Target, the FAD assembly factor SdhE from Legionellales: MSESESFGLQQVRWMARRGMLELDLLFNRFVDAHFLSLSIEEQVCLVDLLQEQDTTLYDWFFSTQQPEREDFVSLVSKIKHVQSV

Starting design, a 94-residue minibinder: MSVEELYRRFLRLVEYLARYAEEHGDPALAKEAARFIRFLERFAADPDSDFRMKLFYLVVDVFIEYLEFPLEDGYPNDEVLERFLKKVKELRNQ

The site on SdhE combines nonpolar residues (Met20, Leu21, Leu25, Leu26), aromatic rings (Tyr58, Phe62) and charges (Glu22, Asp24, Arg29, Lys80). The binder faces it with its second and third helices. All structures and binding outcomes here are predictions from modeled complexes, not measurements.

Each variant makes replacements in the reference, meaning the best binder so far, and is compared with it. The starting design is the first reference.

## Variant 1

What is the expected binding outcome of D46V+D50E?

Result: Probably much improved binding. In the binder's loop, Asp46 only grazes the target's Phe62, whereas Val46 rests against it. A nonpolar side chain plausibly suits that ring better than a carboxylate. Binder position 50 makes no lasting contact before or after, though its share in the gain is unknown. The binder's Val59 loosens from target Leu21 and Glu22. This variant becomes the reference.

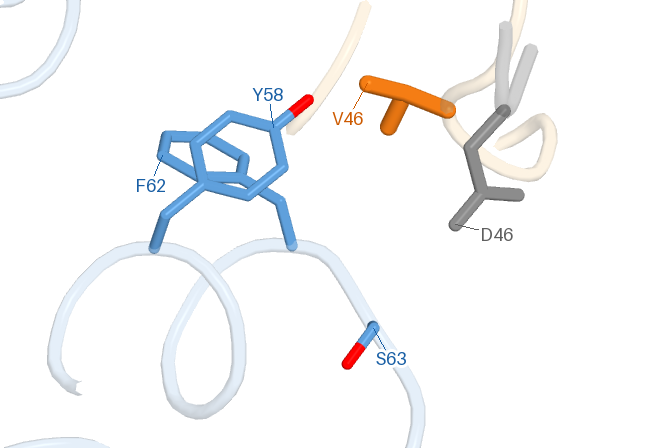
D46V beside target Tyr58, Phe62 and Ser63, with the old side chain gray, the new one orange and target residues blue. The close-ups each come from a single predicted structure, whose polar contacts are dashed; the text follows the consensus of the predictions, so the two can differ.

## Variant 2

If F39K+L58K+V59I went into the binder, would the complex be more or less stable?

Result: Much less stable, by prediction, with no reliable placement of the binder. In the reference, binder Phe39 covers target Leu21 and Glu22, and binder Leu58 lies against target Arg29. Lysines may fail by bringing charge to a nonpolar patch and to a like-charged arginine. The effect of enlarging the binder's Val59 cannot be separated out.

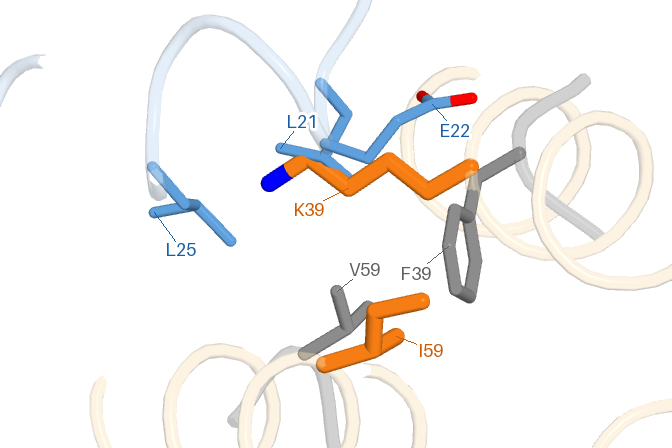
F39K and V59I, overlaid on the reference pose, near target Leu21, Glu22 and Leu25.

## Variant 3

True or false: R42F+F51W would cost the binder some of its binding.

Result: True; a large loss is predicted, and the binding pose is uncertain. Binder Arg42 forms a salt bridge with target Glu22 and leans on Met20 and Tyr58, and phenylalanine cannot supply that charge. Binder Phe51 sits among target Leu26, Phe62 and Lys80, where tryptophan may be too bulky.

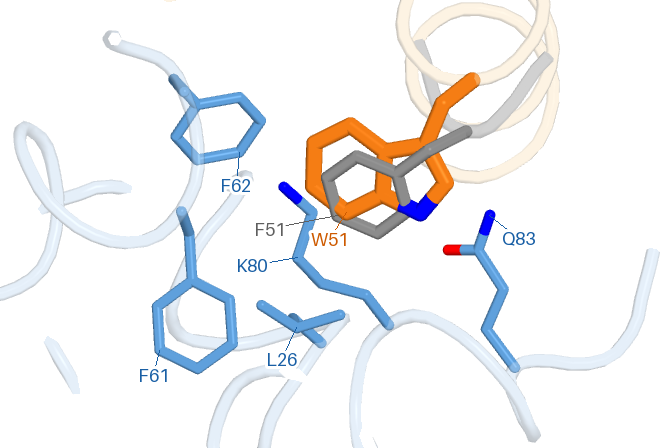
F51W among target Leu26, Phe61, Phe62, Lys80 and Gln83.

## Variant 4

How is binding expected to respond to S49D+K54I?

Result: It probably weakens. Binder Ile54 reaches target Ser84, where Lys54 only brushed Gln83, and position 49 stays clear of the target. Although some other contacts form, binder Val46 loses its hold on target Phe62, which may outweigh them.

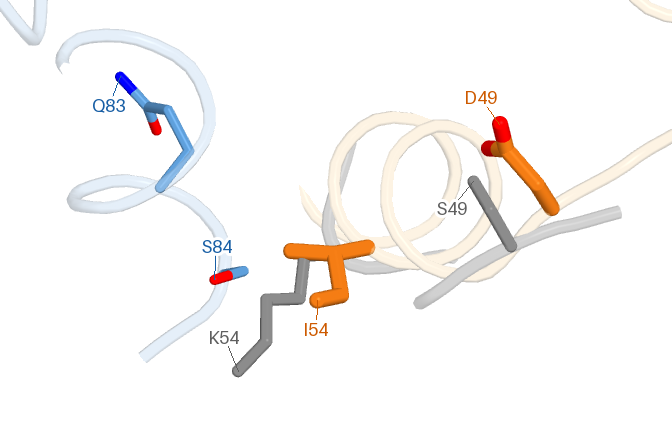
K54I and S49D, with target Gln83 and Ser84.

## Variant 5

Would the complex be more or less stable with L58E+L81V?

Result: Much less stable, according to the model. Binder Glu58 forms a salt bridge with target Arg29, which Leu58 simply lay against, so the contacts do not explain the drop. An exposed ion pair may be a poor trade for leucine's nonpolar surface. Binder position 81 is away from the target, but shrinking it could disturb the fold.

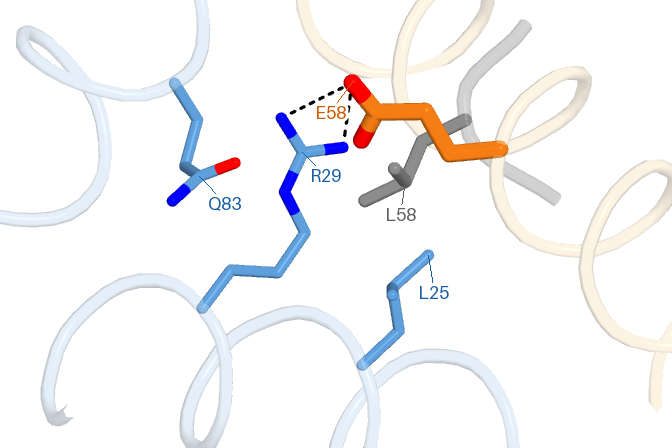
L58E near target Leu25, Arg29 and Gln83.

## Variant 6

True or false: L55M+V62F would weaken binding.

Result: False; binding is predicted to improve. Binder Met55 keeps leucine's contact with target Phe62 and trades Glu22 for the nonpolar Leu26. The binder's new Phe62 spans target Leu21 and Leu25, where valine reached only Leu25. Together they seem to cover the target's leucines more fully, even though binder Phe39 leaves Leu21. This variant is the new reference.

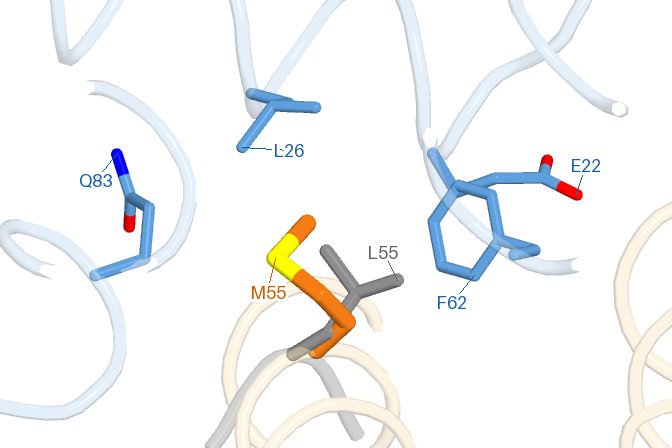
L55M beside target Glu22, Leu26, Phe62 and Gln83.

## Variant 7

What binding outcome is expected from R35Y+P47A?

Result: Probably far weaker binding, with no dependable pose. Binder Arg35 hydrogen-bonds to the target backbone at Arg18 and Gly19, lies along Leu21 and pairs with Asp24. Tyrosine is unlikely to reproduce this network. Binder Pro47 hardly meets the target, but alanine could loosen its loop.

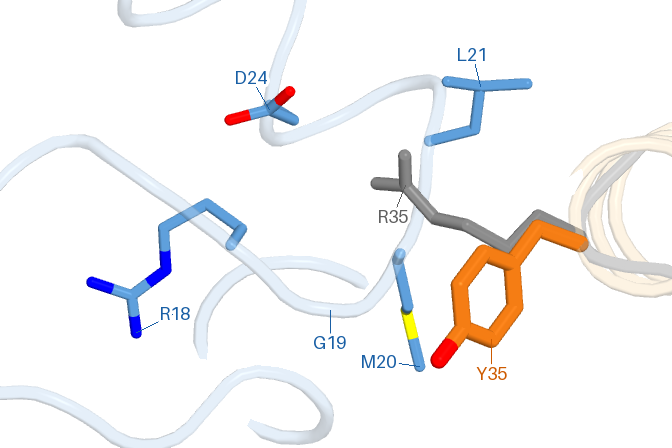
R35Y, overlaid on the reference pose, near target Arg18, Gly19, Leu21 and Asp24.

## Variant 8

If the binder carried F43Y+F51S+K54Q, would the complex gain or lose stability?

Result: It is predicted to lose a great deal, and its arrangement is unresolved. Binder Phe43 and Lys54 touch the target only lightly, while Phe51 engages target Leu26, Phe62, Lys80 and Gln83. The likeliest problem is that a small, polar serine leaves that space unfilled.

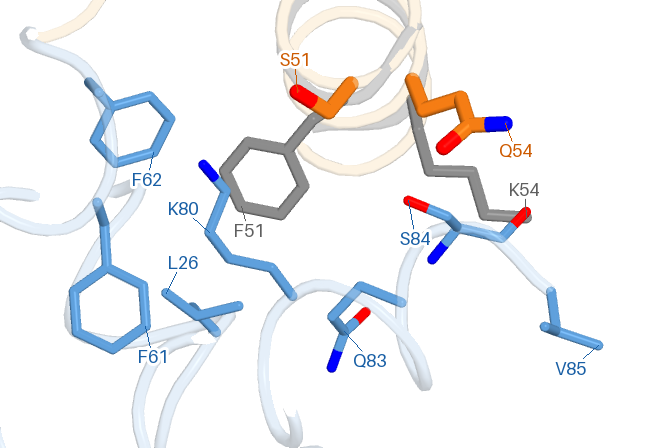
F51S and K54Q, overlaid on the reference pose, near target Leu26, Phe62, Lys80 and Gln83.

## Variant 9

True or false: R42K+F51E+F62M would cost the binder some binding.

Result: True; the computed loss is large, and the model cannot place the binder reliably. At binder position 42, lysine keeps the charge for target Glu22 but lacks arginine's flat, hydrogen-bonding head. Binder Glu51 would bring charge beside target Leu26 and Phe62, and binder Met62 removes the ring over target Leu21 and Leu25. Any of these could contribute.

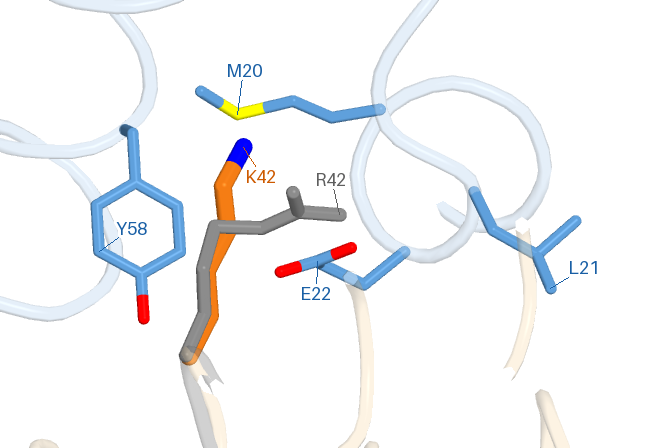
R42K, overlaid on the reference pose, near target Met20, Glu22 and Tyr58.

## Variant 10

What is the expected effect of R35I+R42D+L58Y on binding?

Result: Probably a steep decline, with no trustworthy pose. The binder gives up both arginines that pair with target Asp24 and Glu22, and its Asp42 may repel Glu22. Binder Tyr58 also adds bulk where leucine met target Arg29.

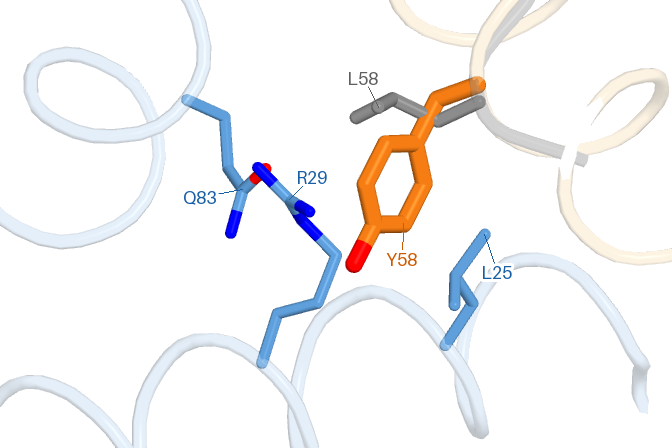
L58Y, overlaid on the reference pose, near target Leu25, Arg29 and Gln83.

## Variant 11

Would R42L+L58A make the complex more or less stable?

Result: Much less stable, as modeled. Binder Leu42 keeps a backbone hydrogen bond to target Tyr58, but loses arginine's salt bridge with Glu22 and its packing against Met20 and Tyr58. Binder Ala58 only skims target Leu25 and Arg29. A new contact between binder Phe43 and target Phe62 apparently cannot compensate.

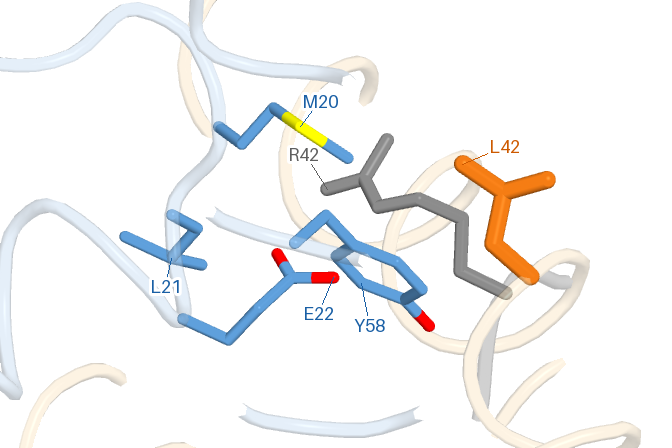
R42L beside target Met20, Glu22 and Tyr58.

## Variant 12

True or false: R42T+V59M would reduce binding.

Result: True; a large reduction is expected. Binder Thr42 scarcely reaches target Tyr58 and has no bridge to Glu22, while binder Met59 loses valine's contact with target Leu25. The binder shifts: its Asp48 pairs with target Lys80, but its Arg35 lets go of target Asp24 and the Arg18 backbone. One new salt bridge seems a poor exchange for two.

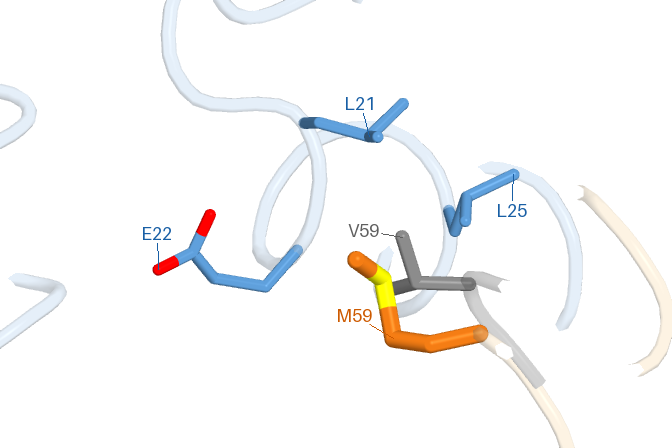
V59M near target Leu21, Glu22 and Leu25.

## Variant 13

What is the likely binding outcome of F43Y+M55L?

Result: Probably diminished binding. Back as leucine, binder residue 55 meets target Glu22 and Phe62 but misses Leu26, and binder Phe51 slips from Leu26 too. This suggests that methionine's reach helps. However, binder position 43 also changes, losing its faint contact with target Tyr58, so the cause is not isolated.

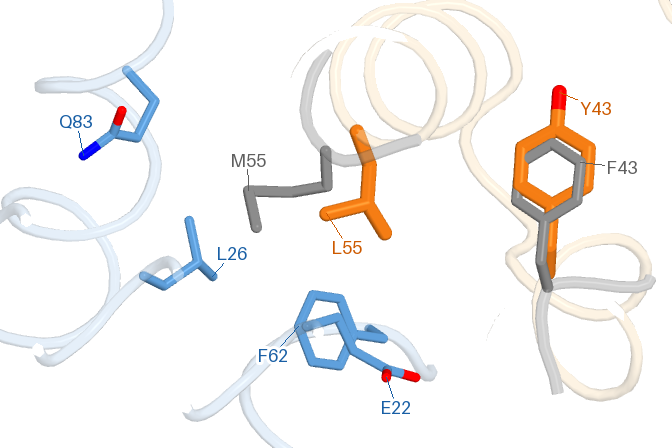
M55L and F43Y, with target Glu22, Leu26, Phe62 and Gln83.

## Variant 14

With F51M+M55Y in the binder, would the complex be more or less stable?

Result: Much less stable in the prediction, with the pose left in doubt. In the reference, both binder residues press against target Leu26 and Phe62. Moving the aromatic ring from position 51 to 55 may underfill one spot and crowd the other.

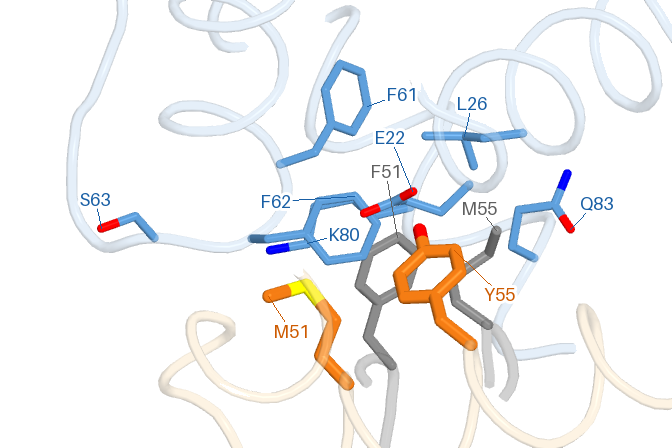
F51M and M55Y, overlaid on the reference pose, near target Glu22, Leu26, Phe62 and Lys80.

## Variant 15

True or false: R35V+F36L+F51L would cost the binder some of its grip.

Result: True; predicted binding falls sharply, and no clear pose emerges. Binder Val35 cannot make arginine's polar bonds to target Asp24 and the nearby backbone. The two leucines replace binder rings that meet target Leu21 (position 36) and Leu26 and Phe62 (position 51). The damage cannot be assigned to one replacement.

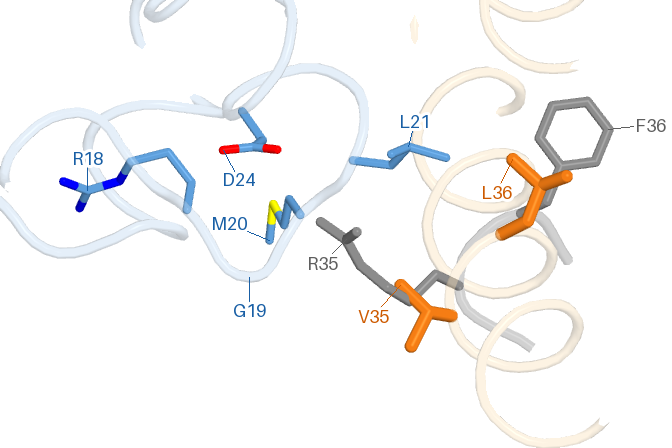
R35V and F36L, overlaid on the reference pose, near target Arg18, Gly19, Leu21 and Asp24.

## Variant 16

How should F39N+V59Y be expected to affect binding?

Result: It probably becomes far weaker, and the binder's position is unreliable. Binder Val59 nestles against target Leu21, Glu22 and Leu25, where tyrosine may not fit. Binder Asn39 also removes the ring that lay against target Glu22.

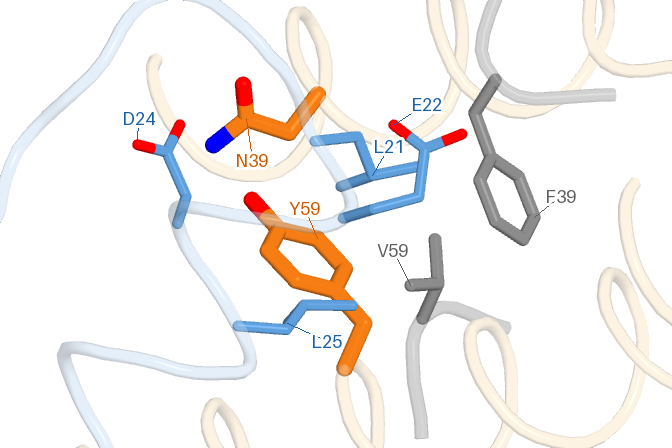
V59Y and F39N near target Leu21, Glu22, Asp24 and Leu25.

## Variant 17

If K31Y+F36I+S49D went into the binder, would the complex be more or less stable?

Result: More stable, by prediction. Binder Ile36 meets target Leu21 just as phenylalanine did, and binder positions 31 and 49 remain off the interface. A few contacts even disappear, including those of binder Val46 with target Tyr58 and binder Phe51 with target Gln83, so contacts do not explain the gain. This variant becomes the reference.

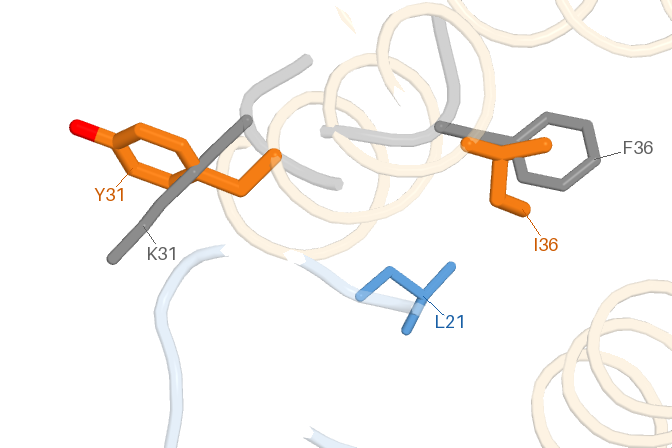
F36I and K31Y, with target Leu21.

## Variant 18

True or false: R52L+K86R+K87R would lessen binding.

Result: True; weaker binding is predicted. Binder Arg52 has no lasting contact in the reference, and Leu52 gains one with target Phe62. But binder Val46 loses that same ring, so leucine may merely displace it. Binder positions 86 and 87 stay away from the target.

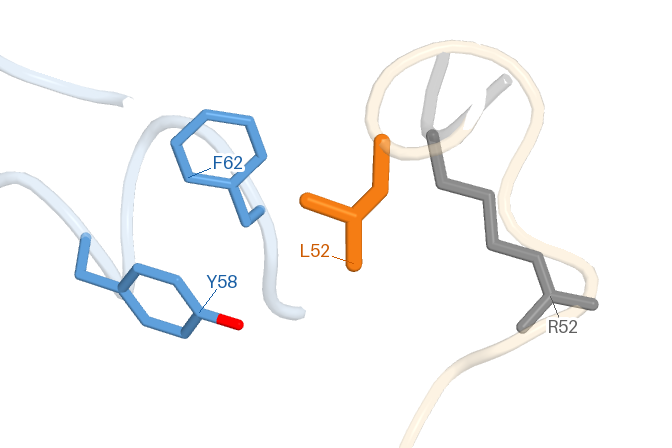
R52L near target Tyr58 and Phe62.

## Variant 19

What is the expected binding outcome of R52L+K86R?

Result: Probably diminished binding. Again binder Leu52 meets target Phe62 while binder Val46 leaves it, and binder Val59 also loses target Leu25. The decline therefore does not require K87R. R52L is the likelier cause, since binder Arg86 makes no lasting contact.

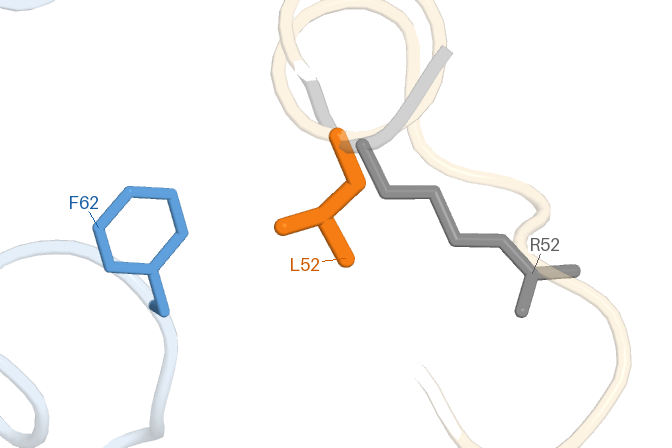
R52L beside target Phe62.

## The best design

Variant 17 is the best overall, with a confidently modeled interface and far better predicted binding than the starting design. It carries D46V+D50E, L55M+V62F and K31Y+F36I+S49D.

Final sequence: MSVEELYRRFLRLVEYLARYAEEHGDPALAYEAARIIRFLERFAAVPDDEFRMKMFYLVVDFFIEYLEFPLEDGYPNDEVLERFLKKVKELRNQ

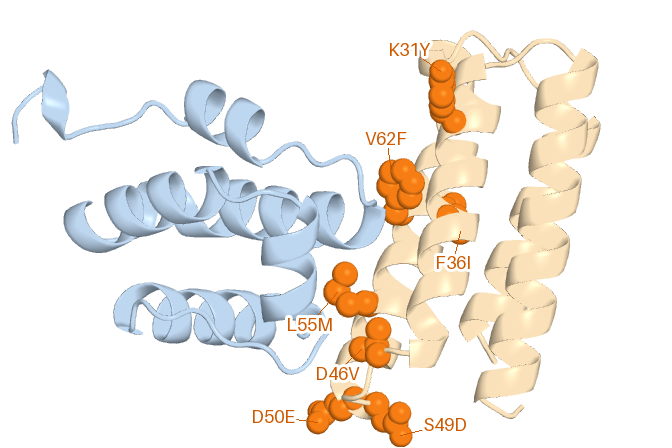
The whole final complex, with the target pale blue, the binder pale orange and side chains that differ from the start as orange spheres.

## What SdhE wants from a binder

The predictions favor a nonpolar center supported by two arginines, though replacements came in groups and individual roles are inferred. Binder Arg35 pairs with target Asp24 and bonds to the Arg18 backbone, while binder Arg42 pairs with target Glu22 and rests on Met20 and Tyr58.

Around target Leu26 and Phe62, the favored binder residues are an aromatic Phe51 and a flexible Met55, with a small nonpolar Val46 on the target's ring. Across target Leu21, Glu22 and Leu25, they are the hydrophobic Ile36, Phe39, Val59 and Phe62. Binder Leu58 lies against target Arg29.

The predictions argue against replacing either arginine or Phe51, even conservatively, making Phe39 polar, enlarging Val59, or giving up Leu58. They also disfavor added contacts, such as that of Leu52, that come at the expense of Val46's hold on the target's Phe62.